# Swapping side chains on a minibinder for a MEDS domain protein

A tryptophan sits beside two methionines and a leucine on one helix of the target, a MEDS domain-containing protein from unclassified Candidatus Omnitrophota. A 63-residue minibinder lays its first and third helices against this greasy patch and the polar residues around it. Every structure and outcome here is computed, and none has been checked by experiment.

Target sequence, possibly one domain of the protein: MSSLVSNKHTALFYESEEEYLDIVIPFLKSGLENNEFVLWALPEFMKAEDANGYLLKSFENPVYSINNEQILIQDYKTTYIKEGTFFSRGMIDSWEELENKVLEKGFNGICAVGDGSWALEAYWMNFLMYESEINSIIEDHKMRAICTYYKKNMELRIICDIGKNHQETFVKQNGDWNRLSPGDFQW

Starting binder: MSLRDELEDYGDKIFEARARGDKAEARRYLSELKERIATEDPSDDPALAARVAVVQRFAEEDG

Here is the predicted structure of the unmutated complex.
């Protein structure tokens, strides 16, 4: 299944592992195929070995497949939490440092998936500032990302905040994926 | 201290107050932050403007 993603800063609302993988796997596969460095920051429910298995299965022939220097699969804490906290300006610096390194190694840029569900309570203001800043600068970088959010029991206000701060948003409604724009989240 | 650093510091204070369950203290910090940005014009700095817009949105929640 080819990727539905057409923008550089995309939000995904999901309510199941199946929904998550439907969007994320084709996107990461496209990153590997396009000579991008792939970073996959896993949601809490997913183990790295299972994630690797899902991605390998998508190629149907694992012998081709994955240059271990082209991909990093890790839990969200390894990506976002430094010294026990989320440090939003440091996170942007870290993405810029990674961008420089991957371009120096001959990759075309970064293809990233990062689950943000962990931030929806204690870290939300600083995380939303981080997401909003990323949205404003990502066109000037060799990066494209899906930011994923577990939608079950999410307040409408938070859904709107996420949607307003991404270039496109995917949500499954009545069995079909819907692509929404920031304007669909206006009050 | 730059405005960008102040915004993050206030966010940390609000996080800590909420973690303690101190809703009144969290509201006080947000009100202080709203006053801090009231006269700022970040239009020359899109990254800073994005952070300021988030603060304004949280301030509207308490109104």
């Amino acid at each position: 299944m080819s990727s539905l993603v057409s923008n550089k800063h995309t939000a995904l609302f999901y309510e199941s592992e199946e929904e998550y993988l439907d969007i994320v796997i084709p996107f990461l596969k496209s990153g590997l195929e396009n000579n991008e460095f792939v970073l996959w920051a896993l949601p809490e429910f997913m183990k790295a070995e299972d994630a690797n298995g899902y991605l390998l299965k998508s190629f149907e022939n694992p012998v081709y497949s994955i240059n271990n220097e082209q991909i990093l699969i890790q839990d969200y804490k390894t990506t976002y939490i430094k010294e026990g906290t989320f440090f939003s300006r440091g996170m942007i610096d870290s993405w810029e440092e990674l961008e420089n390194k991957v371009l120096e190694k001959g990759f075309n840029g970064i293809c990233a998936v990062g689950d943000g569900s962990w931030a929806l309570e204690a870290y939300w203001m600083n995380f939303l500032m981080y997401e909003s800043e990323i949205n404003s600068i990502i066109e000037d970088h060799k990066m494209r990302a899906i930011c994923t959010y577990y939608k079950k029991n999410m307040e409408l206000r938070i859904i709107c905040d996420i949607g307003k701060n991404h270039q496109e948003t995917f949500v499954k409604q009545n069995g079909d994926w819907n692509r929404l724009s920031p304007g669909d989240f206006q009050w | 201290m730059s405005l960008r650093d102040e915004l993050e510091d206030y966010g940390d204070k609000i996080f800590e107050a909420r973690a303690r369950g101190d809703k009144a203290e969290a509201r006080r910090y947000l009100s202080e932050l709203k006053e801090r940005i009231a006269t700022e014009d970040p239009s020359d700095d899109p990254a800073l403007a994005a952070r300021v817009a988030v603060v304004q949105r949280f301030a509207e929640e308490d109104g």

Each trial alters the working design, the best binder so far, and is compared with it. Residues numbered up to 63 are the binder's, and all higher numbers mentioned are the target's.

## Trial 1: R51E

R51, on helix 3, rests against target M129 and forms a salt bridge with E133. With R51E, the modelled complex seems far more loosely bound, and the swap is dropped. No reliable pose emerges. The likely cause is charge reversal, which sets a carboxylate beside E133 and turns attraction into repulsion.

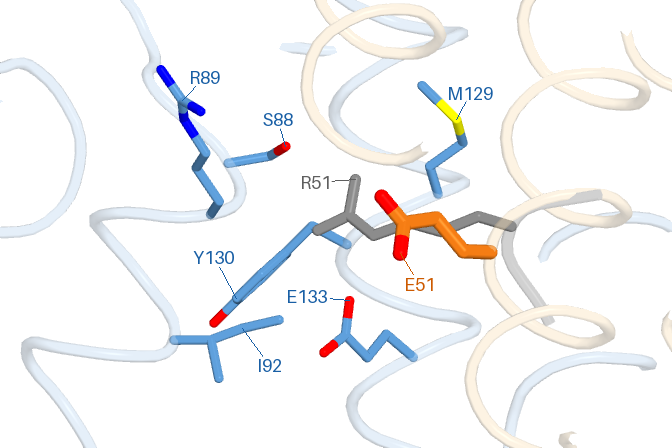
R51E is laid onto the earlier pose near target M129 and E133, with the old side chain gray, the new one orange and target residues blue. In every panel, a dashed line is a polar contact in that particular model; the text counts only contacts that most of the models share.

## Trial 2: E8A, G11L, V55T, E61D

On helix 1, E8 hydrogen-bonds to target S88 and touches R89, while G11 grazes M125 and N126. On helix 3, V55 contacts M125 and E61 pairs with R157. For this variant, the interface is predicted to bind much worse, and all four swaps are discarded.

Its placement is uncertain. A lost hydrogen bond, added bulk, a hydroxyl against methionine or a shorter acid could each contribute.

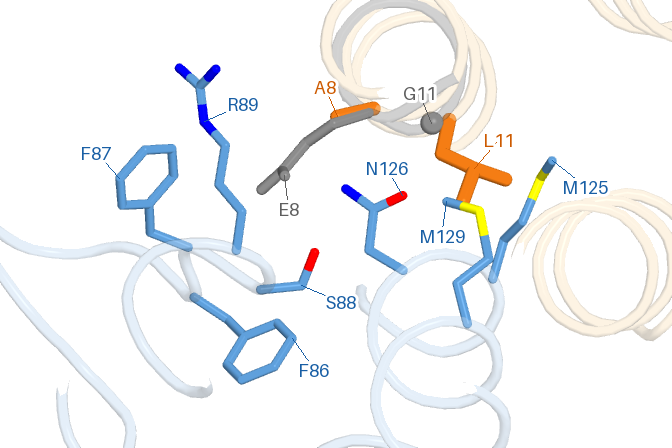
E8A and G11L are laid onto the earlier pose near target S88, R89, M125 and N126.

## Trial 3: F58M

F58, on helix 3, lies against target W124 and M125. The predicted verdict on F58M is a large loss, so phenylalanine stays. The variant finds no dependable pose. Methionine is hydrophobic too, but its flexible chain probably cannot replace a flat ring here.

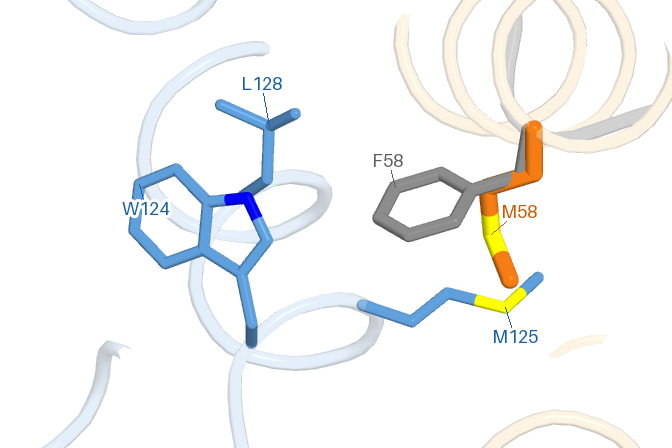
F58M is laid onto the earlier pose beside target W124, M125 and L128.

## Trial 4: F58W

The same phenylalanine, set against target W124 and M125, becomes a larger aromatic. F58W in the binder weakens predicted binding and is not kept.

The tryptophan retains both contacts, adds L128, R157 and I158, and hydrogen-bonds to D161 and, through backbone, to R157. These additions do not explain the decline, though a ring does preserve a defined pose.

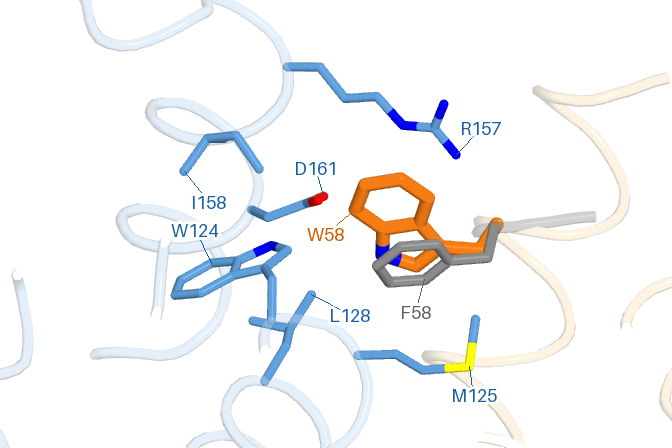
F58W is shown with target W124, M125, L128, R157, I158 and D161.

## Trial 5: F58L

Leucine now replaces the ring that meets target W124 and M125. Variant F58L gives a large loss in predicted affinity and is set aside. As with methionine, no trustworthy pose results, suggesting that this spot needs an aromatic face as well as hydrophobicity.

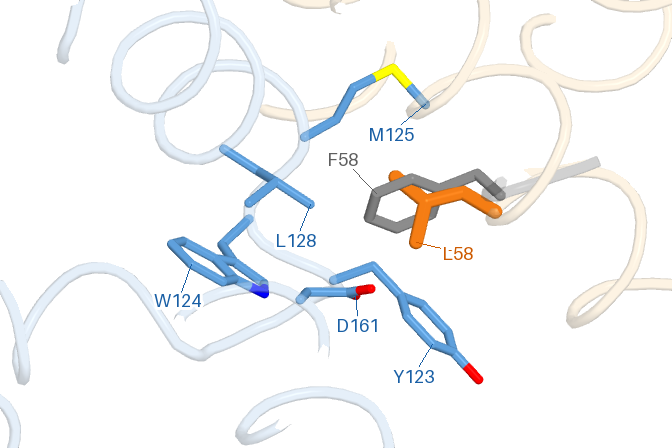
F58L is shown with target W124, M125 and L128.

## Trial 6: A47G

A47, on helix 3, presses its methyl group against target E133. The computed change in binding for A47G is a large increase, and this becomes the working design.

Glycine only brushes E133, S136 and I137. On helix 1, however, E8 gains a backbone hydrogen bond with target N126, and F15 gains contact with W124 and M125. Removing the methyl may let the whole binder settle more snugly.

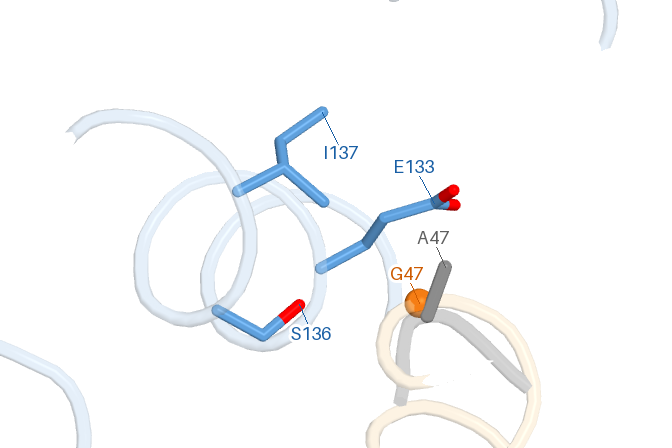
A47G is shown with target E133, S136 and I137.

## Trial 7: R57M

R57, on helix 3, forms a salt bridge with target D161 while lying against the like-charged R157. With R57M, the modelled complex seems far less tightly bound, so arginine remains. The pose is no longer reliable. An uncharged side chain probably suits this charged edge poorly, even though it removes the repulsion.

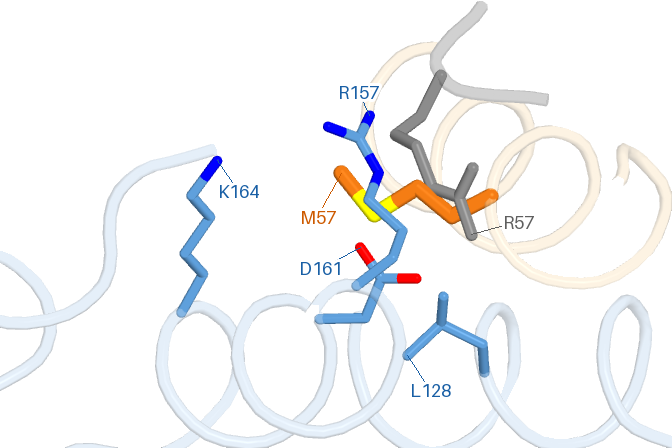
R57M is laid onto the earlier pose near target R157, D161 and K164.

## Trial 8: F15M

F15, on helix 1, contacts target E121, A122, W124 and M125. For the F15M variant, the interface is predicted to bind better, and the swap joins the working design.

Methionine keeps A122, W124 and M125 but lets go of E121. A flexible hydrophobic chain may follow this surface better than a rigid ring, in contrast to position 58.

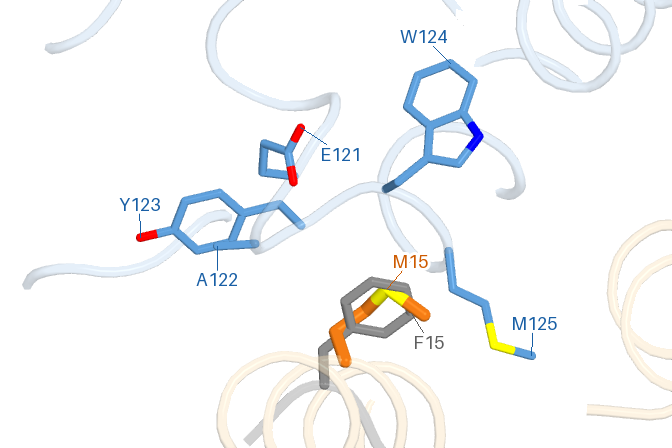
F15M is shown with target E121, A122, W124 and M125.

## Trial 9: E8Q

E8 now touches target F87 and S88. It hydrogen-bonds to S88, to the backbone of S88 and R89, and through backbone to N126. The predicted verdict on E8Q is a large loss, and glutamate stays.

Glutamine retains only a contact with R89, and the pose shifts. D12 moves onto target F87 and S88, but I14 and M15 leave M125, and A50 loses its backbone hydrogen bond with S132. A carboxylate accepts hydrogen bonds from backbone NH groups better than an amide does, so E8 probably holds the binder in register.

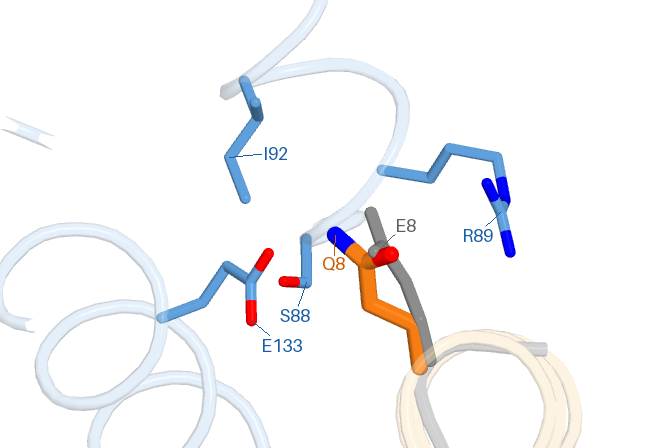
E8Q is shown near target S88 and R89, with the old binder laid onto the new pose.

## Trial 10: D12Q

D12, on helix 1, hydrogen-bonds to target N126. D12Q in the binder leaves predicted binding about as it is, and the working design is unchanged. Glutamine merely skims N126, so that hydrogen bond appears dispensable.

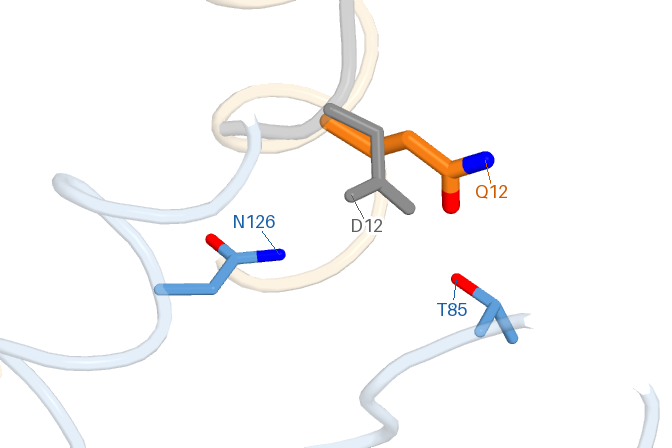
D12Q is shown with target T85 and N126.

## Trial 11: E6V, D12Q, E35A, D44G

Of these residues, only D12 has a steady target contact, its hydrogen bond to N126. E6 is on helix 1, E35 on helix 2 and D44 in a loop. The variant gives a gain in predicted affinity, and all four swaps are carried forward.

Q12 lightly touches target T85 and N126, while the others still have no lasting contact, so contacts do not explain the gain. D12Q alone was neutral. Removing four acids might ease repulsion from the target's acidic residues, but no single swap can be credited.

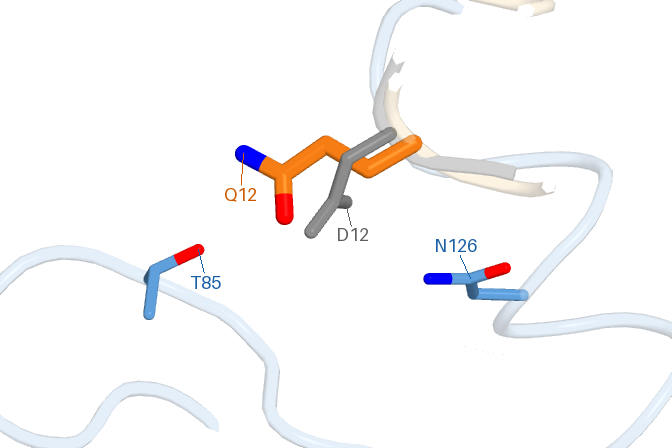
D12Q is shown in this variant with target T85 and N126.

## Trial 12: R57E

R57 still pairs with target D161 and lies close to R157. The computed change in binding for R57E is about nil, and the swap is not adopted.

Glutamate forms a salt bridge with target K164 instead. Since methionine fared so poorly, the position seems to need a charge, and either sign can find a partner.

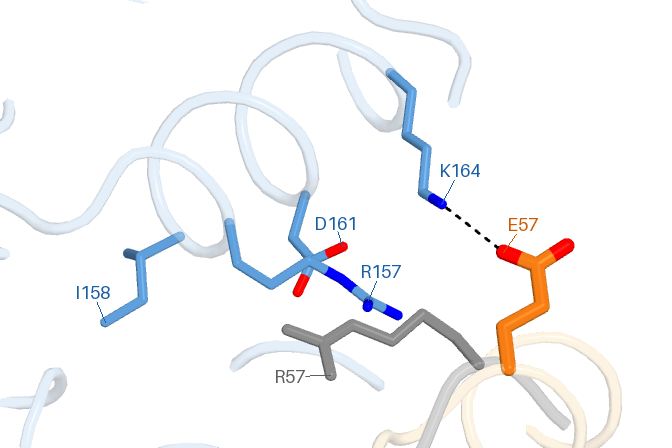
R57E is shown with target R157, D161 and K164.

## Trial 13: F58W

In the current working design, F58 contacts only target M125. With F58W, the modelled complex seems about as tightly bound, and phenylalanine is retained.

Tryptophan reaches W124 as well as M125, while R57 meets target K164 and eases away from R157. The same swap was harmful in the starting design, so tolerance of the larger ring apparently depends on the rest of the binder.

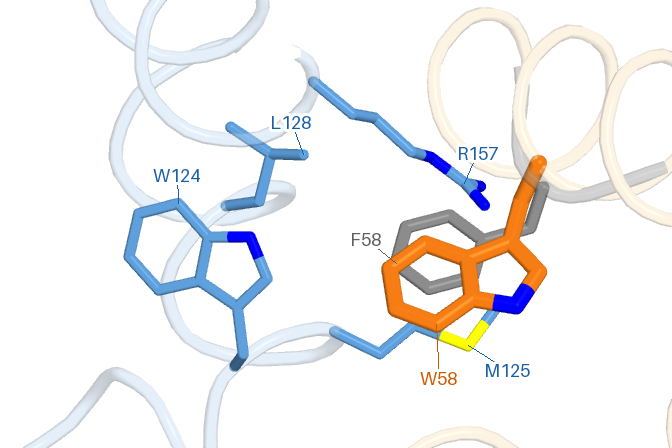
F58W is shown with target W124, M125, L128 and R157.

## Trial 14: D5E

D5, on helix 1, forms a salt bridge with target R89. For the D5E variant, the interface is predicted to bind much the same, so aspartate stays. The longer acid makes only glancing contact with R89, suggesting that this bridge contributes little.

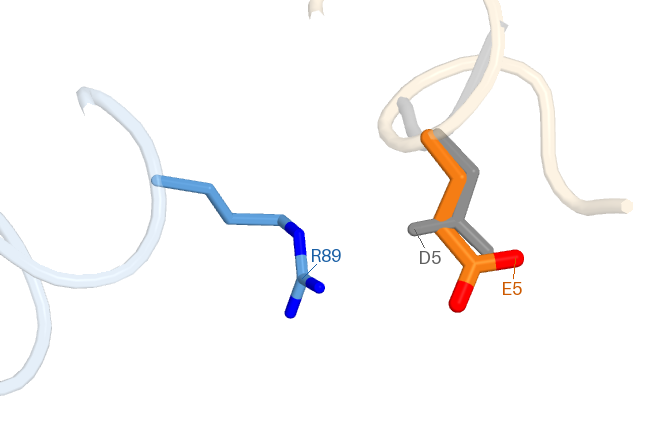
D5E is shown with target R89.

## Trial 15: G11I, M15D, V54F, E61P

G11 grazes target M125, N126 and M129, and M15 rests on M125. On helix 3, V54 contacts L128 and M129, and E61 pairs with R157. The predicted verdict is a large loss, and none of the swaps is kept.

I11 now presses on the residues that glycine grazed, and F54 adds M125 and S132. D15 meets Y123, W124 and M125 and hydrogen-bonds to the target backbone. P61 touches R157 without a salt bridge. Elsewhere, A59 gains a backbone hydrogen bond with R157, but L7 leaves M129 and E8 loses part of its hold on S88. Crowding, an acid on the greasy patch and a helix-breaking proline are all plausible causes, which this trial cannot separate.

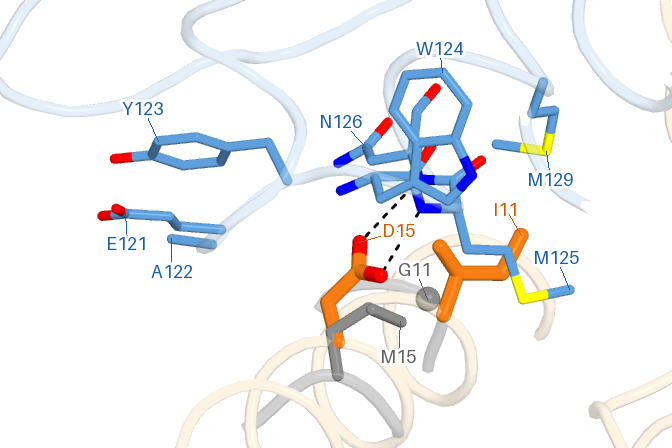
M15D and G11I are shown with target Y123, W124, M125, N126 and M129.

## What this target wants

The best design comes from trial 11 and carries E6V, D12Q, F15M, E35A, D44G and A47G. Its interface is confidently modelled, and it is predicted to bind far better than the start.

Final binder: MSLRDVLEDYGQKIMEARARGDKAEARRYLSELKARIATEDPSGDPGLAARVAVVQRFAEEDG

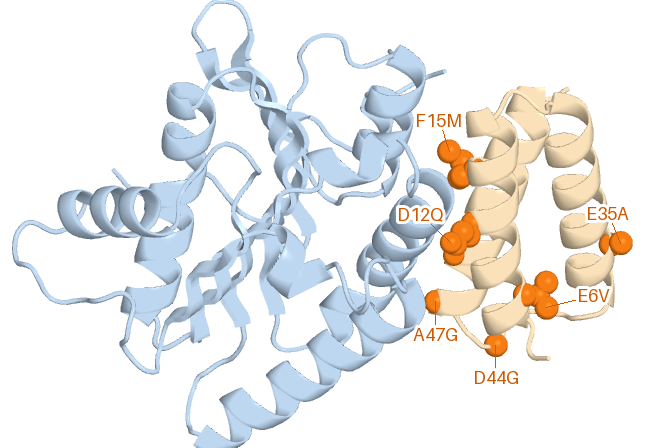
The final complex has the target pale blue, the binder pale orange and the side chains that differ from the start as orange spheres.

The predictions favor hydrophobic cover over target M125, L128 and M129, supplied by binder L7, I14, M15, V54, V55 and F58. Position 58 needs an aromatic ring, with phenylalanine the safest, while position 15 prefers methionine to phenylalanine. Glycine at 47 appears to help the binder seat.

Around that core, they favor glutamate at 8 for the target backbone at S88 and R89, arginine at 51 for E133, and a charge at 57 for D161 or K164. E61 pairs with R157 but was never changed alone. Positions 5 and 12 tolerate the polar replacements tried.

The changes to avoid are neutralizing E8 or R57, putting an acid at 51 and making 58 aliphatic. Added contacts alone do not promise stronger predicted binding.